Engineering a nanobody against XRCC2

The starting design was a 113-residue nanobody with no reliably predicted position on its target, XRCC2 from the butterfly family Nymphalidae.

Target sequence: MASIKCKMESGIQLLARLSKKTGIERFYPIIFESGPKLGDFIEIYGEGSTTCLLGDLICECLIPNDLNGPEASIIVFNTDGKLTLDYLINLSKIKLSKRLKNSTNKPCHDSKVINSLLNLMLKNLFILDIYNTTQFYTSIQNLEFFLTKYSNVSLCIFDTLTAFYWDEQNLQKATKMDSYVKKLLRIVQKIVKDFKITVLYSRPEYFSTSKESIENLEPCYENSESEQINYRIQIVYNEKDVNLVNVRTYNKQFQKKFHIFNDEIVWL

Starting nanobody: DVQLVESGGGLVQPGGSLRLSCAASESLSKFLLIAWYRQGPGEQRELVAVIFRRGLTLYADSVKGRFTISRDNAKNMVYLLMSNLRPEDTAVYYCNRGEDDPWGQGTQVTVSS

Structure prediction before any mutation:
């Protein structure tokens, strides 16, 4: 008998390998250019709210294929309570209306068409509202089961990873927030490594005002291996001038400008 | 400039079937979507079904499972196959690219014993 190296895999690993997943490459080129790839890890941080960018990213991922969107499935760990269903519904309706207007010489303003498209988007959106540390770790521990049950999920979002950081300081040795984030990332990366999903998480700025603190950012990597971050995105608000997004990847860093108008991001 | 012409209506018994046709004067690939609407006596016009350029179909809840929208790009035709018809399906049926387009004459469907 010839010795063939036998590949051993669990039933969960087999299901993940056989699952069809919708790619989200090029869904948001102003930030990710030709990416992100399935399996990439994305960090978003800043001194102010990340909700407008997160909402825009979520809704763009959900846009139906017929409107040139990815039509992807998304799970959101909503620990901060800011990514509400009502907010995402309103933003989705705006995006659908604009897409329908721009896709034909004769715009469609039929609210029933928009609502039907919205229902398609919402079927692909899973929001977990998380109110305490126990729920948070229980939900993370059950993530593997969830991804097995909903094998077409392409994007997993944590807004935020750090919601319960201060609650935990009284229960164990004090840790710095960046160590806390790395601990959670290792747990999440281990769970998702065979599912080929993109993971996006938000966190606050580690140092509120120091430009030198920004220079302590960890590197980005081309490949989505364990413990690697592929994109780091910093949001910088400026009351008297244009707002900025600083993007870092494994081989480049660039800046994009935006305004917020009616709770929407408008790129310049 | 684009003309959409409805046909295929008629009188049918409850439980019966009809196929409506929508003939387009241009290639269907130029439109994001084509939709069927209907307006019953004294009622507002309502959306029935939609077909998008890439094949997505959407249906009103009242017709799901009974009606099927389809297209034939070679013939520039969109069809509405209506099955298991009920008296409440009685209406003038219109095809259109959206509610802001001019409406055609429509095609009458009457479901009566």
């Amino acid at each position: 008998m010839a010795s063939i190296k036998c590949k051993m895999e669990s039933g969960i690993q087999l299901l993940a390998r056989l699952s069809k997943k919708t790619g989200i490459e090029r869904f948001y080129p102003i930030i990710f250019e030709s990416g992100p790839k399935l399996g990439d890890f994305i960090e978003i941080y800043g001194e102010g709210s990340t909700t407008c960018l997160l909402g825009d990213l979520i809704c763009e991922c959900l846009i139906p294929n017929d409107l040139n969107g990815p039509e992807a499935s998304i799970i959101v760990f909503n620990t901060d309570g800011k990514l509400t269903l009502d907010y995402l519904i309103n933003l989705s309706k705006i995006k659908l209306s604009k897409r329908l207007k721009n896709s034909t010489n004769k715009p469609c303003h039929d609210s029933k068409v928009i609502n039907s498209l919205l229902n398609l988007m919402l079927k692909n959106l899973f929001i977990l509202d998380i109110y305490n540390t126990t729920q948070f770790y229980t939900s993370i521990q059950n993530l593997e089961f969830f991804l097995t049950k909903y094998s077409n999920v392409s994007l997993c979002i944590f807004d935020t990873l750090t919601a319960f950081y201060w609650d935990e300081q009284n229960l164990q040795k004090a840790t710095k927030m960046d160590s806390y984030v790395k601990k959670l990332l290792r747990i999440v990366q281990k769970i998702v490594k065979d599912f080929k999903i993109t993971v996006l998480y938000s966190r606050p700025e580690y140092f509120s005002t120091s430009k030198e603190s920004i220079e302590n950012l960890e590197p980005c990597y081309e490949n989505s291996e364990s413990e690697q971050i592929n994109y780091r995105i910093q949001i910088v608000y400026n009351e008297k001038d244009v707002n900025l997004v600083n993007v870092r990847t494994y081989n480049k860093q660039f800046q994009k400008k935006f305004h917020i108008f009616n709770d929407e991001i408008v790129w310049l | 400039d684009v003309q959409l012409v409805e046909s295929g209506g008629g009188l049918v018994q409850p439980g019966g079937s009809l196929r409506l046709s929508c003939a387009a004067s241009e290639s269907l690939s130029k439109f994001l979507l084509i939709a069927w609407y209907r307006q019953g006596p004294g009622e507002q016009r309502e959306l029935v079904a939609v077909i998008f350029r890439r094949g997505l179909t959407l249906y009103a809840d009242s017709v799901k499972g009974r009606f099927t929208i389809s297209r034939d790009n070679a013939k520039n035709m969109v069809y509405l196959l209506m099955s298991n018809l009920r008296p409440e399906d009685t209406a003038v049926y219109y095809c259109n690219r959206g509610e802001d387009d001019p409406w055609g004459q429509g095609t009458q469907v009457t479901v009566s014993s």

Nothing was measured at the bench: every structure and every effect on binding was computed. Residues are numbered sequentially along each chain, not by an antibody scheme. Each mutant was made from, and compared with, the best design so far, called the parent sequence.

On mutation of Leu32 to Glu, predicted affinity decreased. This put a negative charge in place of a hydrophobic side chain in CDR1, the nanobody's first binding loop. Neither version docked convincingly, so contacts could not explain the loss.

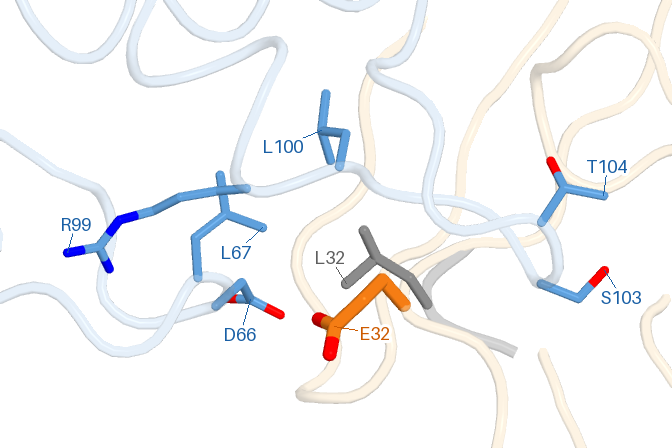
Leu32 to Glu, with the old side chain gray, the new one orange, and target residues including Leu67, Arg99 and Leu100 blue. In every panel, a dashed line is a polar contact in that particular model; a bond that most other predictions lack is treated as absent in the text.

With Phe52 to Tyr and Leu56 to Phe, modelled binding came out weaker than for the parent sequence. The pair added a hydroxyl and a bulky ring to CDR2. Placement remained uncertain, and the two effects could not be separated.

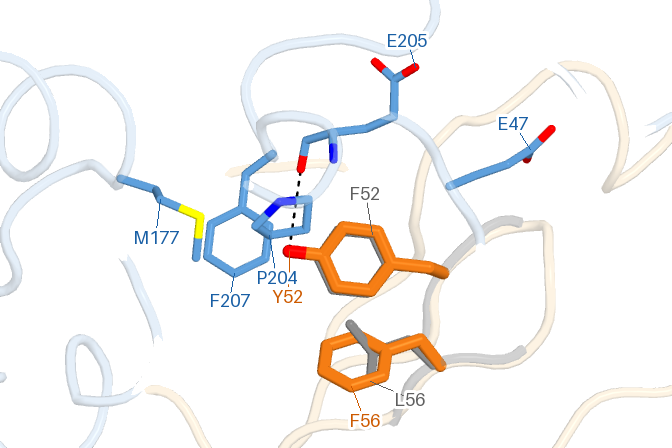
Phe52 to Tyr and Leu56 to Phe, with the old binder superimposed on the new pose and target Met177, Pro204 and Phe207 drawn.

The binder with Phe52 to Asn was predicted to underperform the parent sequence. A small polar amide replaced the aromatic ring, perhaps removing useful hydrophobic surface, although there was no dependable pose to confirm this.

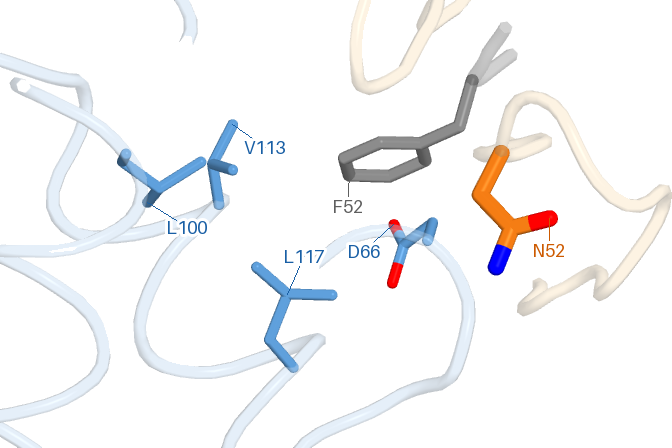
Phe52 to Asn, with target Asp66, Leu100, Val113 and Leu117.

The computed outcome of Leu58 to Tyr together with Glu99 to Lys was a loss of binding. One mutation enlarged a CDR2 side chain and the other reversed a charge in CDR3. The nanobody still had no settled position.

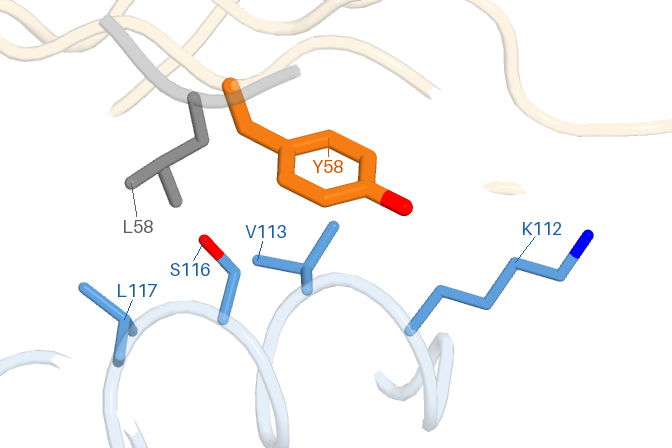
Leu58 to Tyr in the double mutant, with target Lys112, Val113, Ser116 and Leu117.

The Leu58 to Tyr single mutant was expected to bind less avidly than the parent sequence. Tyrosine was therefore unfavorable even without the charge reversal, though no trustworthy contacts showed why.

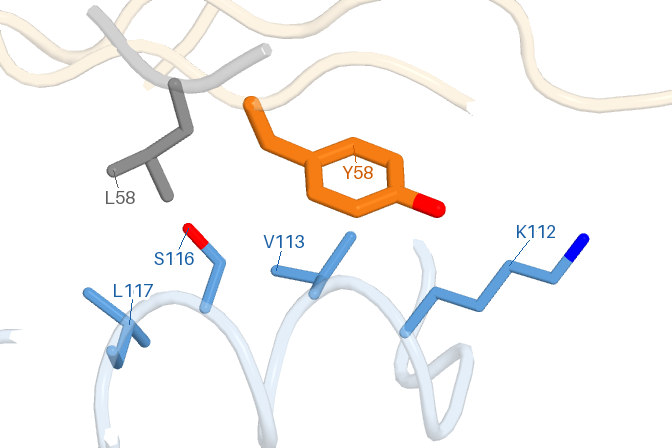
Leu58 to Tyr alone, with target Lys112, Val113, Ser116 and Leu117.

When Leu56 was changed to Val, predicted affinity fell. Valine kept this CDR2 position hydrophobic but shortened its reach. The binding geometry stayed unresolved.

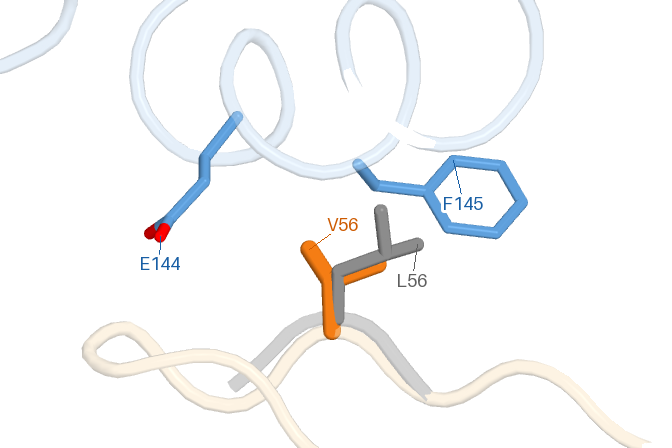
Leu56 to Val, with the old binder superimposed on the new pose and target Glu144 and Phe145 drawn.

With Leu56 to Ser, computed binding was weaker than for the parent sequence, again without a reliable pose. Both smaller replacements had now lost ground, suggesting that leucine's bulk mattered. The starting design remained the parent sequence.

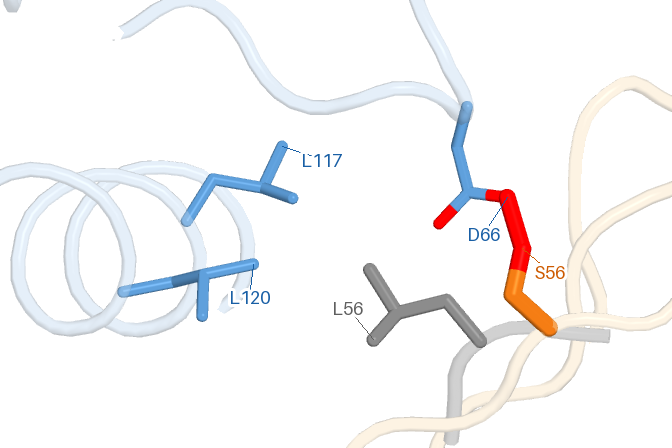
Leu56 to Ser, with target Asp66, Leu117 and Leu120.

The binder with Arg54 to Lys and Pro102 to Ser was predicted to outbind the parent sequence, and it adopted a well-defined pose. In CDR2, Lys54 kept the positive charge and hydrogen-bonded to target Asn68 and the backbone of target Asn65. It also lay against target Asp66 and bonded to it through its own backbone. Lysine plausibly suited this polar, acidic loop, whereas Ser102 in CDR3 made no lasting contact. Removing a proline can free a backbone, however, so neither mutation could take sole credit. Both were carried forward.

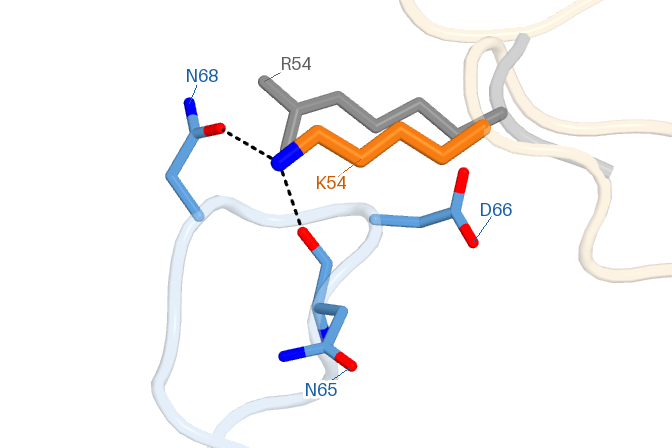
Arg54 to Lys, with target Asn65, Asp66 and Asn68.

The effect of Leu33 to Phe on modelled binding was an improvement. In CDR1, leucine had only grazed target Leu100, while phenylalanine packed against both Leu100 and Val113 of the target. The larger ring probably filled this hydrophobic patch better. Elsewhere, the backbone of binder Arg45 gained a hydrogen bond to target Lys112, and binder Lys64 came near the similarly charged target Lys123. Phe33 joined the parent sequence.

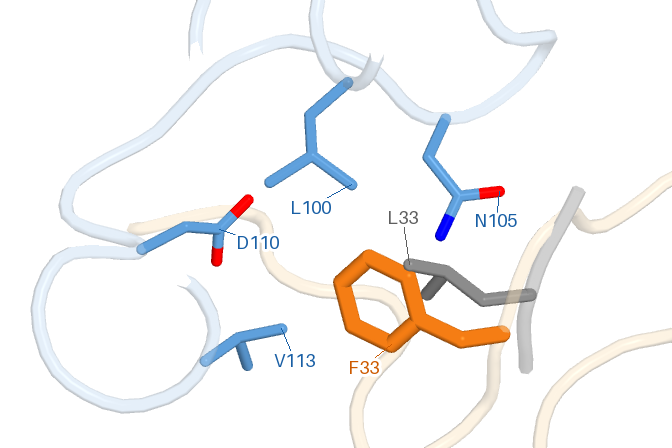
Leu33 to Phe, with target Leu100, Asn105, Asp110 and Val113.

The Asp101 to Phe mutant was expected to bind far more avidly than the parent sequence. The CDR3 aspartate had made no persistent contact, but the ring rested on target Thr104. Backbone hydrogen bonds also appeared in CDR1, from binder Lys30 to target Ser103 and from binder Leu32 and Phe33 to target Asn102, while the bond from binder Arg45 was lost. Exchanging an idle charge for a packing surface seemed to seat both CDRs against one target loop. Phe101 was kept.

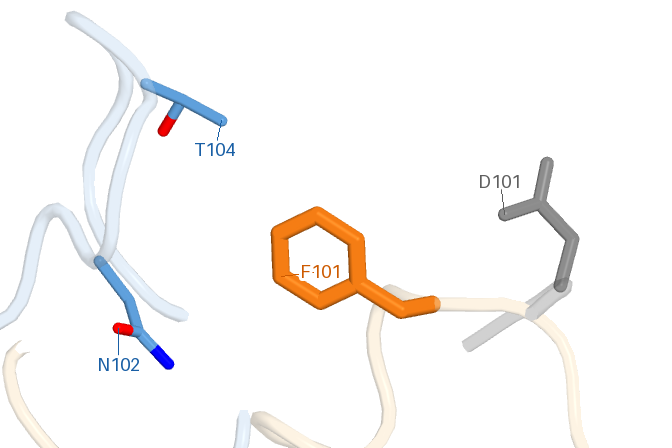
Asp101 to Phe, with target Asn102 and Thr104.

On mutation of Ser29 to Leu and Asp100 to Asn, predicted affinity decreased. Position 29 in CDR1 did not engage the target in either form. In CDR3, Asp100 had packed against target His109 and hydrogen-bonded to its backbone, whereas Asn100 bonded to the backbone of target Pro107. Binder Phe33 gained contact with target Cys108 but lost its hold on target Asn102, and binder Glu99 stopped packing against target Lys112. This rearrangement may explain the loss, though neither mutation was tested alone. Both were dropped.

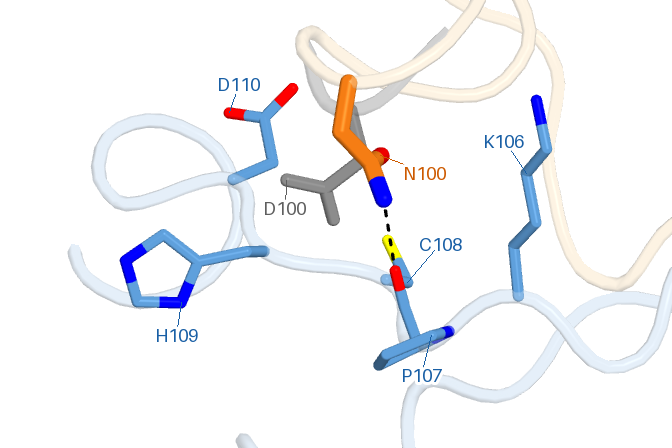
Asp100 to Asn, with target residues Lys106 through Asp110.

With Leu56 to Ile and Gly98 to Leu, modelled binding came out far weaker, and the defined pose was lost. Leu56 had packed against target Asp66 and Leu120, with a backbone hydrogen bond to the former, while Gly98 in CDR3 had just brushed target Asp110. Isoleucine's branching near the backbone may have fitted poorly, or the bulk replacing glycine may have crowded the interface. Neither was kept.

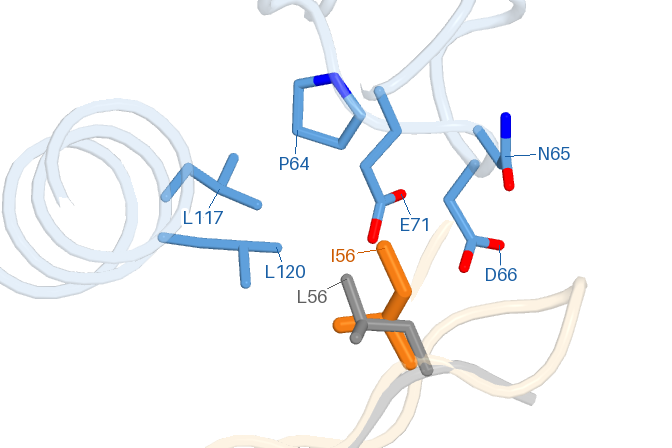
Leu56 to Ile, with target residues including Asp66, Leu117 and Leu120.

The binder with Ile34 to Val roughly matched the parent sequence in predicted affinity. Neither side chain at this CDR1 position made stable contact with the target, which probably made the trimming tolerable. The backbone bond from binder Leu56 to target Asp66 disappeared without evident cost. Ile34 stayed.

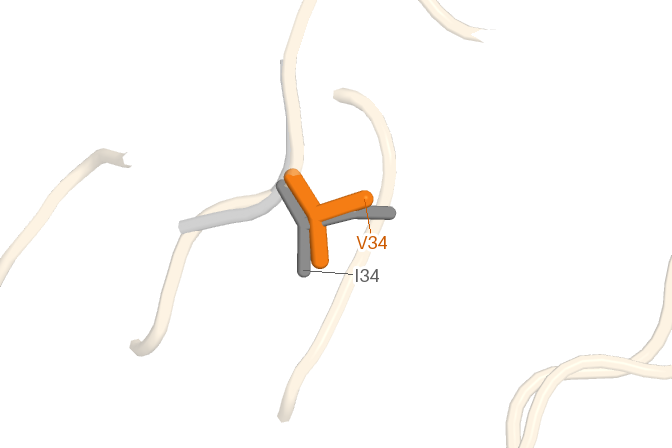
Ile34 to Val, with no target residue near enough to draw.

The computed outcome of Glu99 to Asp was a large loss of binding. In CDR3, Glu99 had formed a salt bridge with target Lys112 and packed against it. It had also packed against target Asp110, despite their like charges, and made a backbone hydrogen bond to it. Aspartate kept none of these contacts, and the three CDR1 backbone bonds to target Asn102 and Ser103 vanished too, although binder Leu32 gained packing against Ser103. Since aspartate has the same charge but is one methylene shorter, reach was the likely issue. Glu99 was retained.

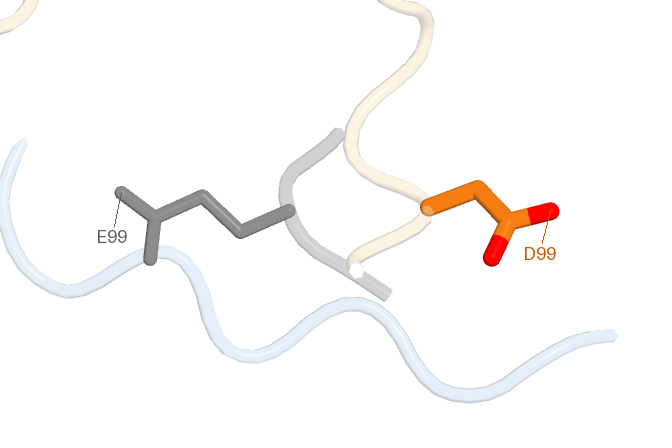
Glu99 to Asp, with the old binder superimposed on the new pose and no target residue near enough to draw.

The Thr57 to Leu mutant was expected to bind about as well as the parent sequence. Although flanked by contacting CDR2 residues, position 57 did not itself engage the target with either side chain. Binder Leu56 again lost its backbone bond to target Asp66, suggesting that this bond contributed little. Thr57 stayed.

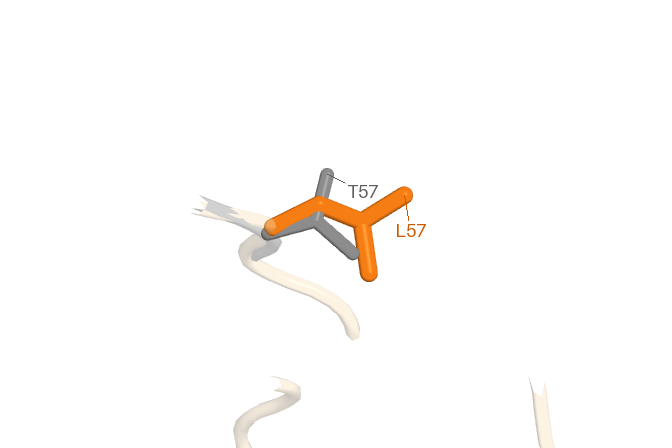
Thr57 to Leu, with no target residue near enough to draw.

When Leu56 was changed to Tyr, predicted affinity fell sharply. Leucine had nestled against target Asp66 and Leu120, but the mutant could no longer be placed reliably and was discarded. The ring was probably too large. Together with the earlier valine and serine results, this suggested a site matched to leucine's size and shape.

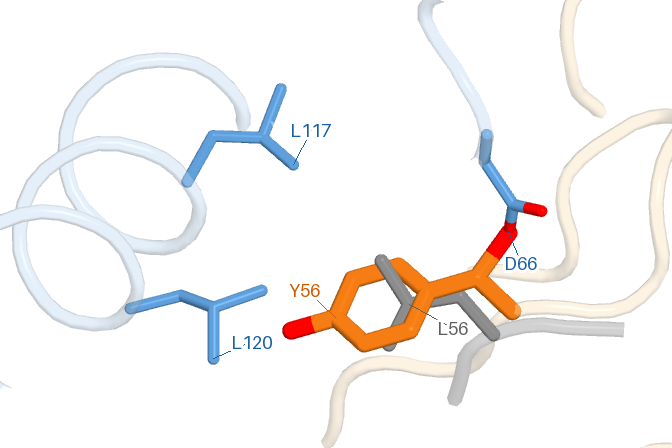
Leu56 to Tyr, with target Asp66, Leu117 and Leu120.

The best design overall carried Leu33 to Phe, Arg54 to Lys, Asp101 to Phe and Pro102 to Ser. It had a confidently modelled interface and was predicted to bind far better than the starting nanobody.

Final nanobody: DVQLVESGGGLVQPGGSLRLSCAASESLSKFLFIAWYRQGPGEQRELVAVIFRKGLTLYADSVKGRFTISRDNAKNMVYLLMSNLRPEDTAVYYCNRGEDFSWGQGTQVTVSS

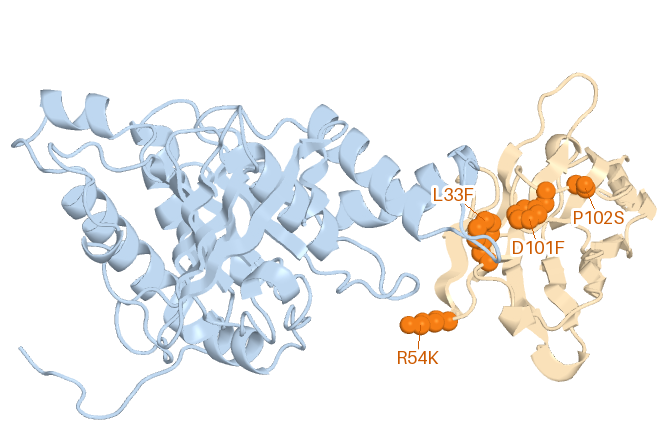
The final complex, with the target pale blue, the binder pale orange and the mutated side chains as orange spheres.

Against this target, the predictions favored hydrophobic packing bordered by polar contacts. Binder Leu32 and Phe33 covered the patch formed by target Leu67, Leu100 and Val113, with an aromatic ring preferred to leucine at position 33. Binder Phe101 lay on target Thor104, beside the CDR1 backbone bonds to target Asn102 and Ser103. In CDR2, Phe52, Leu56 and Leu58 covered target Asp66 and the helix bearing Ser116, Leu117 and Leu120. Among the polar contacts, binder Lys54 met the target loop from Asn65 to Asn68, binder Asp100 met target His109, and binder position 99 called for an acid long enough to reach target Lys112. The framework also took part, with Tyr37 bonding to target Asp110 and Leu47 packing against target Lys112 and Val113.

On the binder, the predictions disfavored glutamate at 32, asparagine at 52, tyrosine at 58, a shorter acid at 99, and either smaller or larger side chains at 56. The substitutions at 34 and 57, which lay outside the contact surface, offered no predicted gain.